Researcher: The target is a putative PIN-family toxin from unclassified Candidatus Omnitrophota, possibly just one domain, and the binder is a nanobody.

Target sequence: MKAAIDTNVIVSGLIKSPSCRKVIRALEKKEFVAVVSPAIISELVGVISRPKFKGAINQEIASKIVYALKSQALLVRPSVKIDAIKADPDDNMFLEAAITAKANVIVSMDKHLLALVTFRNIPIVLPEEFLKRLHRACR

Starting nanobody: QVQLVESGGGLVQAGDSLRLSCAASGRTSSISVMGWFRQAPGKERERVASIFSSDGSTDYADSVKGRFTISRDNAKRTLYLQMNTLKPEDTAVYYCAANDSSGDLYWGQGTQVTVSS

Computed backbone of the complex, before any changes:
């Protein structure tokens, strides 16, 4: 299963979210293939470095996740531009990566992405919904 | 499983109102978000409006804001789209869609809306 993961899911899993932490655990166990782009990795690295997350995030775990994404994820370089999200244009990069990699699912907690319901037949789901989908596929 | 059946489409004149219904059946308690989509001939399918089960919050495409209203009746397990001040560019097949709590996506068969000038 290929999944494009919103950076907010990863950041929330590094802080305290139980469902987002399980998504990180599933990534570490190689239970799915994460889809990323250079823009997505750059945003994640930038966000975990912000002062307001200093001390809230275990930096050893954060470094392991960035390493896992760089070493295990399907890296794509989208040539398509998508402007489906106007309120937060940075979210469009997840749609671009998902389409380019032919991802099976987009995982997010952002209501702007979730409000799309689906994008070009790729469902946009919450972390707990993703985990249910993943557990069915792994059996 | 969830099954979705749209109704209420038809031929109307510009400026008229029309209400679409989407009857949901099956395991509807697992639905996390529902939406209306439309597809005009020769165009990509586009999202029109969506509503979240968790808090009832809504989101609209810019082209329909202020004219269309999405709503849901949980007792009847029915999603509605109230379409006011219809324009010829609203002519399309309208589809109901839902994600469930297991991440599965469901579609209705669609209902035709035709707005004549």
């Amino acid at each position: 299963m290929k999944a494009a993961i919103d950076t907010n899911v990863i950041v929330s899993g590094l802080i305290k979210s139980p469902s987002c932490r399980k998504v990180i655990r599933a990534l570490e166990k190689k239970e799915f293939v994460a889809v990323v782009s250079p823009a997505i990795i750059s945003e994640l690295v930038g966000v975990i470095s912000r002062p307001k997350f200093k001390g809230a995030i275990n930096q050893e775990i954060a470094s392991k996740i960035v390493y896992a994404l760089k070493s295990q994820a399907l890296l794509v370089r989208p040539s398509v531009k998508i402007d489906a999200i106007k309120a937060d244009p940075d979210d469009n990069m997840f749609l671009e990566a998902a389409i380019t990699a032919k991802a099976n699912v987009i995982v997010s907690m952002d209501k702007h992405l979730l409000a799309l319901v689906t994008f070009r037949n790729i469902p946009i789901v919450l972390p707990e919904e993703f985990l249910k989908r993943l557990h069915r596929a792994c059996r | 499983q969830v099954q979705l059946v749209e109704s209420g489409g038809g031929l109307v004149q510009a400026g008229d109102s029309l209400r679409l219904s989407c009857a949901a059946s099956g395991r509807t308690s697992s639905i996390s978000v529902m939406g209306w989509f439309r597809q005009a001939p020769g165009k990509e399918r586009e999202r029109v409006a969506s509503i979240f089960s968790s808090d009832g919050s809504t989101d609209y495409a810019d082209s329909v804001k202020g004219r269309f209203t999405i709503s849901r009746d949980n007792a009847k397990r029915t999603l509605y789209l109230q379409m006011n001040t219809l324009k010829p560019e609203d002519t399309a097949v309208y589809y109901c869609a839902a994600n469930d709590s297991s991440g599965d996506l469901y579609w209705g068969q669609g209902t035709q809306v035709t707005v004549s000038s």

Where does it sit?

Modeller: Against a helix carrying target Lys111, Leu114 and Ala115, and the following stretch, from Val117 to Arg136. Numbering is sequential along each chain, without an antibody scheme. All structures and outcomes here are computed, with no experimental confirmation.

Researcher: Binder Ser50 hydrogen-bonds to target Ala115's backbone, Asp100 grazes target Glu129, and Gly103's backbone bonds to target Arg133. Is the S50I, D100H, G103W variant worth pursuing?

Modeller: No, predicted binding is far worse, with no reliable pose. Losing a hydroxyl or crowding CDR3 with tryptophan could each be responsible.

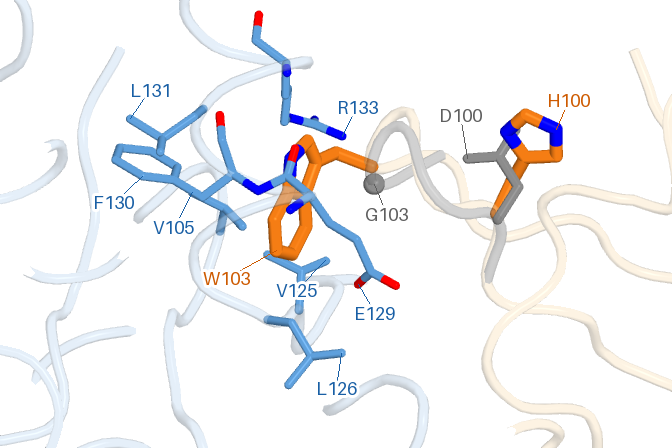
G103W and D100H overlaid near target Glu129 and Arg133, with old side chains gray, new ones orange and target residues blue. These views use one predicted model apiece and draw its polar contacts as dashes; the text goes by what most predictions agree on, which may be fewer bonds.

Researcher: Binder Asn99 hydrogen-bonds to the target backbone at Val117 and Ile124, while Asp104 pairs with target Arg133 and Arg136. Do N99D and D104A make the binder less sticky?

Modeller: Yes, much less in the prediction, and its placement is uncertain. Aspartate cannot donate hydrogen bonds as asparagine does, and alanine forms no salt bridges; either could matter.

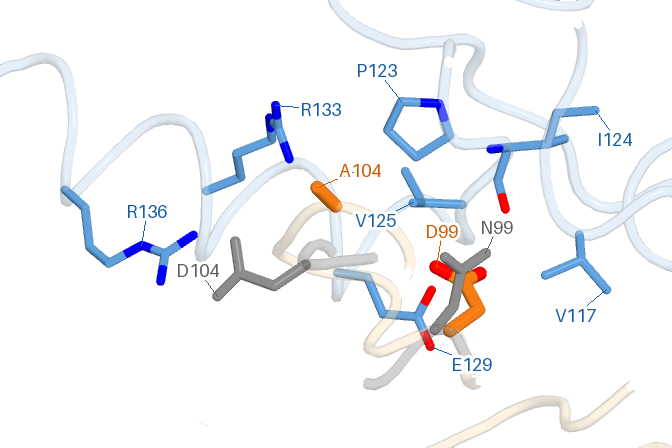
N99D and D104A overlaid near target Val117, Ile124, Arg133 and Arg136.

Researcher: Binder Val33 rests on target Val117, and Ser102's backbone bonds to target Arg136. Would you expect V33I with S102M to destabilise the complex?

Modeller: No, it is predicted to be stabilised, and this becomes the running best. Ile33 also reaches target Ala115, and Met102 lies against target Lys132 and Arg136. The added nonpolar contact probably outweighs a hydrogen bond lost between binder Trp107 and target Asn121.

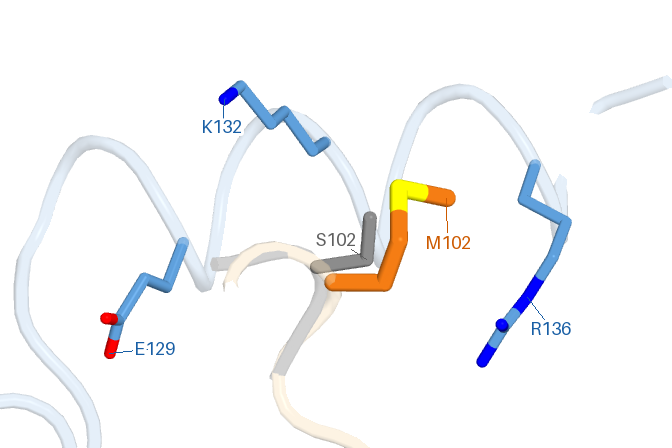
S102M beside target Glu129, Lys132 and Arg136.

Researcher: Binder Phe52 contacts target Lys111, Leu114 and Ala115, and Leu105 touches target Thr118. Do F52Y and L105R make a stronger or weaker candidate?

Modeller: Far weaker, the prediction suggests, with no dependable pose. Arginine may bring an unwelcome charge to a packing position, but the mutations cannot be separated here.

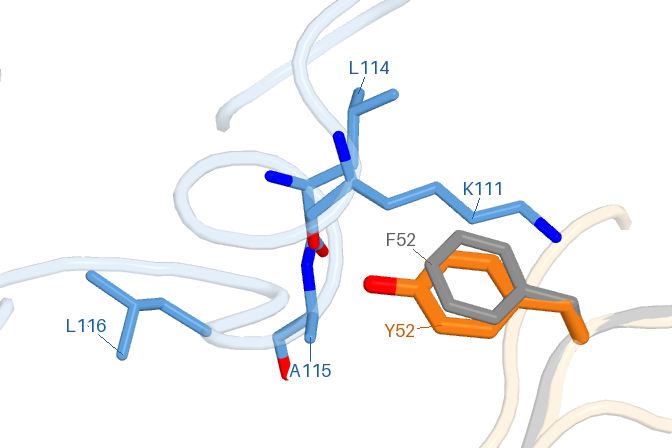
F52Y overlaid near target Lys111, Leu114 and Ala115.

Researcher: Binder Ile33 and Phe52 both touch target Ala115, and Ser57 hydrogen-bonds to target Lys111. Do I33A, F52I and S57G improve on the running best?

Modeller: No, predicted binding declines sharply, and no convincing arrangement emerges. All three side chains shrink, which plausibly leaves the helix poorly covered.

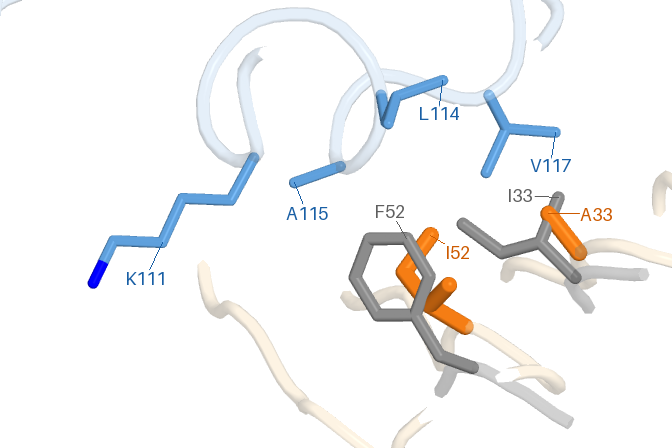
F52I and I33A near target Lys111, Ala115 and Val117.

Researcher: Binder Asn99 and Asp104 keep their backbone bonds and salt bridges, and Ser101 brushes target Glu129 and Lys132. Is the N99K, S101R, D104K variant worth pursuing?

Modeller: No, it is predicted to bind far worse, without a settled pose. Three new positive charges near the target's Lys132, Arg133 and Arg136 may be repelled.

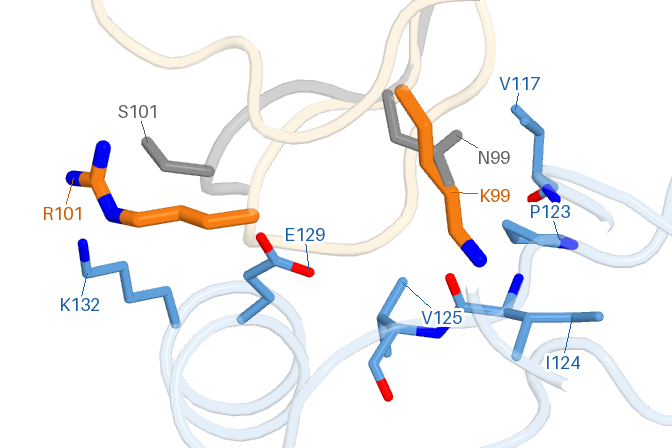
N99K and S101R overlaid near target Ile124, Glu129 and Lys132.

Researcher: Binder Met102 leans on target Lys132 and Arg136, beside Asp104's salt bridges. Do M102S and D104L reduce stickiness?

Modeller: Yes, greatly, as modelled. Ser102 touches Lys132 and regains its backbone bond to Arg136, while Leu104 merely rests on Arg136. Losing the salt bridges probably hurts in this pose, and so may losing methionine's bulk.

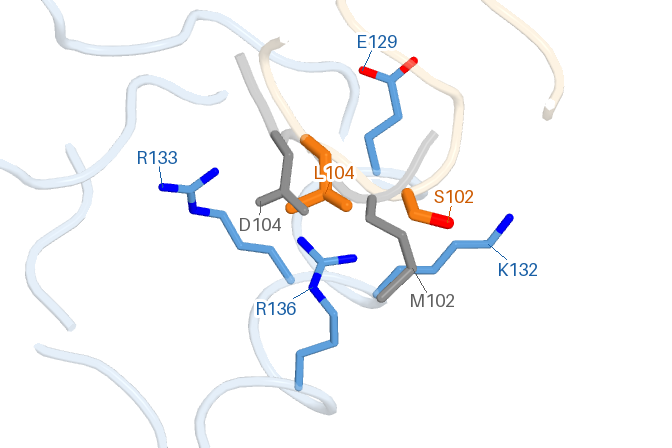
M102S and D104L beside target Lys132, Arg133 and Arg136.

Researcher: Binder Ser54 has no consistent contact, and Asn99 bonds to the target backbone. Would S54D with N99R destabilise the complex?

Modeller: No, the predicted complex is more stable, making this the running best. Asp54 forms a salt bridge with target Lys111, while Arg99 lies along target Leu114 and bonds to Ile124's backbone. The pose shifts: binder Ile33 trades target Val117 for Lys111 and Leu114, and binder Ser32 loses its bond to target Glu129. A closer hold on the helix may explain the gain, though neither mutation is isolated.

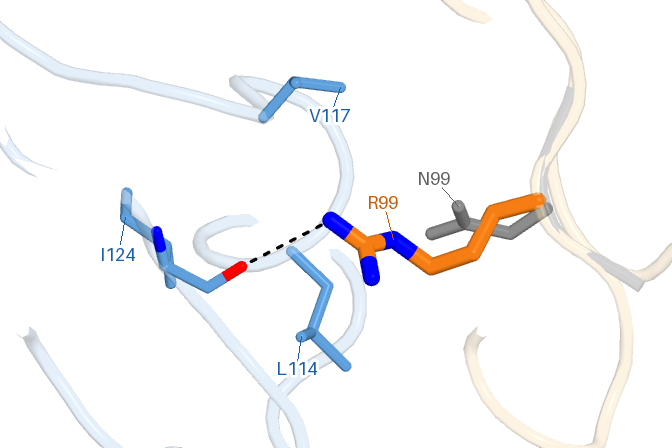
N99R near target Leu114, Val117 and Ile124, with the old binder overlaid on the new pose.

Researcher: Binder Asp54 pairs with target Lys111, and Leu105 now touches target Val117. Do D54V and L105Y give a stronger or weaker candidate?

Modeller: Much weaker by prediction, with no trustworthy placement. Valine cannot balance lysine's charge, and tyrosine may be too bulky beside Val117.

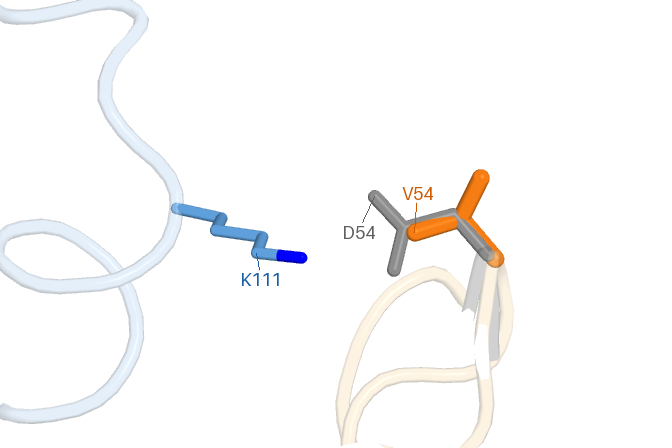
D54V overlaid near target Lys111.

Researcher: Binder Ile33 covers target Lys111, Leu114 and Ala115, while Phe52 covers target Lys111, His112 and Ala115. Does binding improve with I33S and F52L?

Modeller: No, it falls steeply in the prediction, and the pose is unresolved. A small polar residue and the loss of a ring probably leave too little nonpolar surface against the helix.

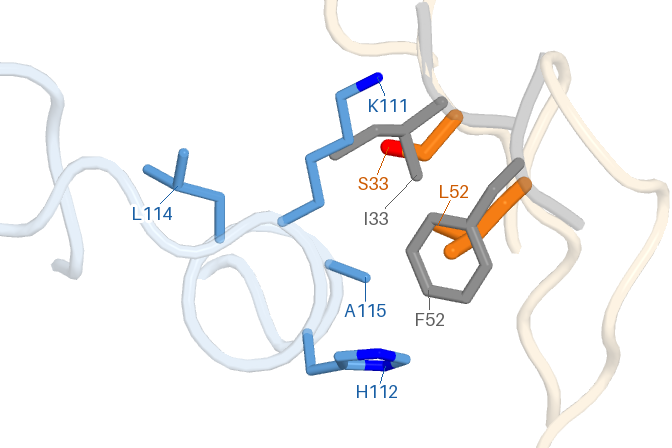
F52L and I33S near target Lys111, His112, Leu114 and Ala115.

Researcher: Binder Ile33 has those same three partners, and Asp55 forms another salt bridge with target Lys111. Is I33M with D55P worth pursuing?

Modeller: No, computed binding is far worse. Met33 keeps only target Ala115, and Pro55 has no lasting contact. Binder Asp54 and Arg99 also stop packing against Lys111 and Leu114 respectively, suggesting that the whole patch loosens.

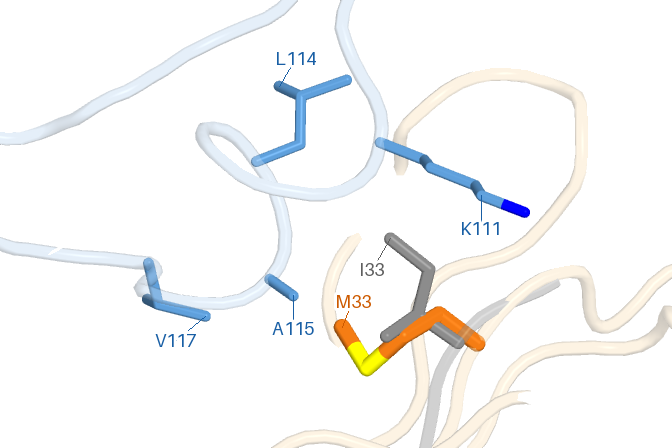
I33M near target Lys111, Leu114, Ala115 and Val117.

Researcher: Binder Phe52 lies on the helix, and Asp59 only skims target His112. Do F52S and D59N make the binder less sticky?

Modeller: Yes, far less is predicted, with no credible pose. The missing ring is the likelier cause, since Asp59 makes so little contact.

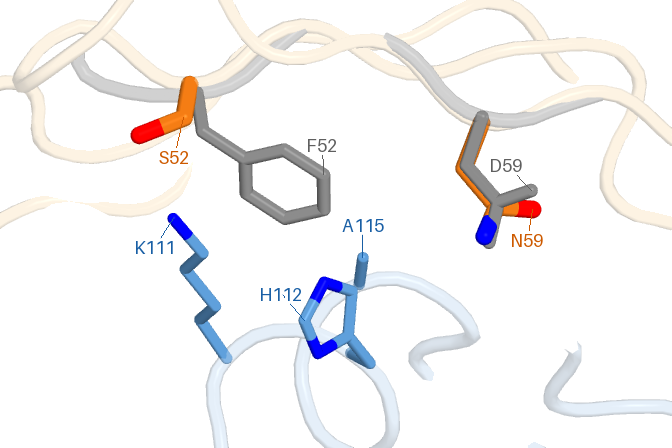
F52S and D59N overlaid near target Lys111, His112 and Ala115.

Researcher: Binder Phe52 contacts target Lys111, His112 and Ala115, Asp104 now has no regular partner, and Leu105 meets target Val117. Would F52Y, D104R and L105V destabilise the complex?

Modeller: No, they are predicted to stabilise it, giving a new running best. Tyr52 and Val105 keep the same partners, Arg104 finds none, and binder Asp62 comes near the like-charged target Asp83, so the contacts don't explain the gain. Tyrosine is tolerated here, suggesting that its earlier setback involved L105R or the earlier pose.

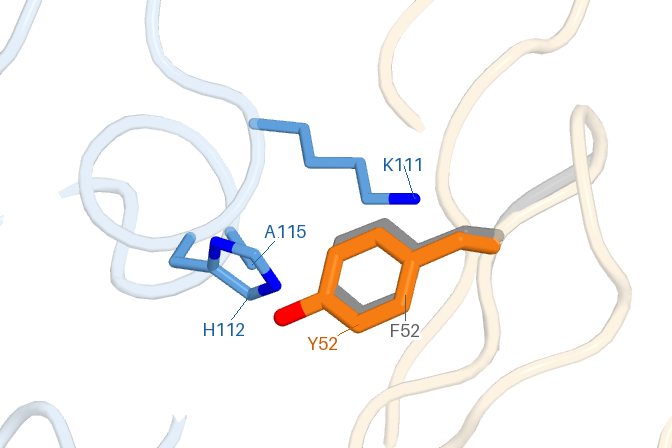
F52Y beside target Lys111, His112 and Ala115.

Researcher: Binder Ile33 covers the helix, Asp54 pairs with target Lys111, and Arg99 bonds to the target backbone at Leu114 and Ile124. Do I33V, D54S and R99N give a stronger or weaker candidate?

Modeller: A far weaker one in the prediction, with no clear pose. All three return to their starting residues, so the shifted arrangement probably depends on at least one of the substitutions being undone.

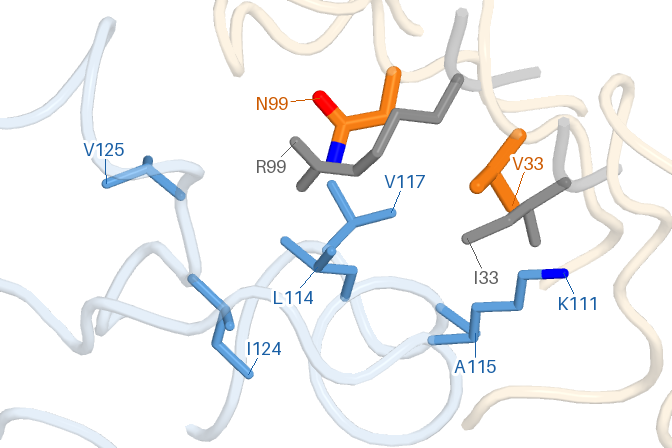
R99N and I33V near target Lys111, Leu114, Val117 and Ile124.

Researcher: Binder Ile33 sits on target Lys111, Leu114 and Ala115, and Met102 now just grazes target Leu126. Do I33W and M102E improve on the running best?

Modeller: No, predicted binding drops heavily. Trp33 keeps Leu114 and Ala115 but exchanges Lys111 for Val117, while Glu102 still only grazes Leu126. The large ring may fit poorly, although the new charge could also contribute.

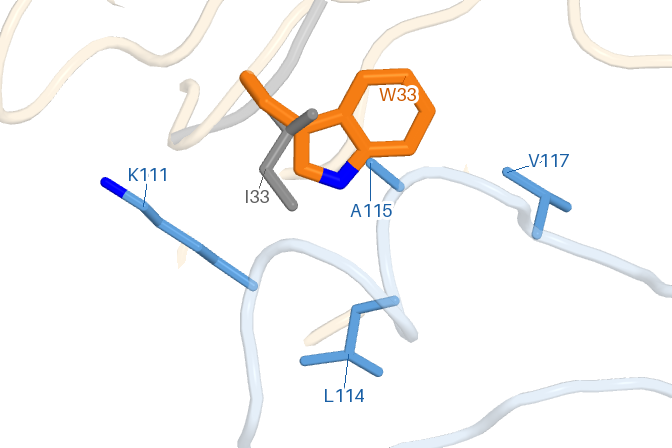
I33W near target Lys111, Leu114, Ala115 and Val117.

Researcher: Which design is best overall?

Modeller: The one carrying V33I, F52Y, S54D, N99R, S102M, D104R and L105V. It is predicted to bind far better than the start, with a confidently modelled interface.

Final nanobody: QVQLVESGGGLVQAGDSLRLSCAASGRTSSISIMGWFRQAPGKERERVASIYSDDGSTDYADSVKGRFTISRDNAKRTLYLQMNTLKPEDTAVYYCAARDSMGRVYWGQGTQVTVSS

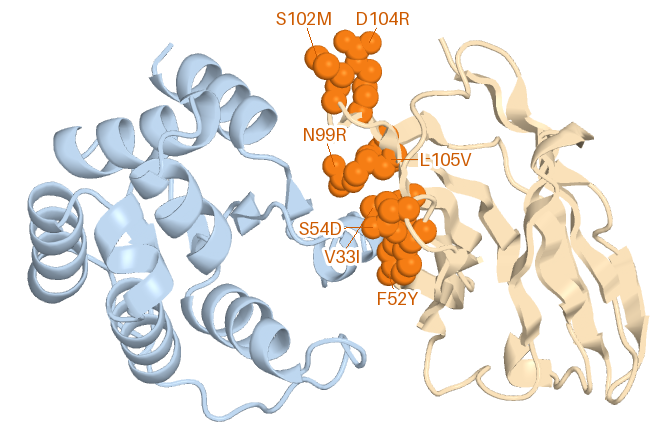
The whole final complex, with the target pale blue, the binder pale orange and changed side chains as orange spheres.

Researcher: What does this target want from a binder?

Modeller: The predictions favor close coverage of its Lys111 to Ala115 helix: isoleucine at binder position 33, an aromatic ring at 52, and aspartates at 54 and 55 pairing with target Lys111. Arginine at binder 99 reaches the target backbone at Leu114 and Ile124. A modest nonpolar side chain at binder 105 joins framework Phe37 and Trp107 around target Val117. Other framework contacts pair binder Arg47, Glu44 and Asp62 with target Leu116, Arg120 and Lys86 respectively.

They disfavor shrinking or greatly enlarging binder residue 33, removing the ring at 52, losing either aspartate, or placing arginine or tyrosine at 105. Every variant combines mutations, so these preferences are inferences, and whether any design really binds is unknown.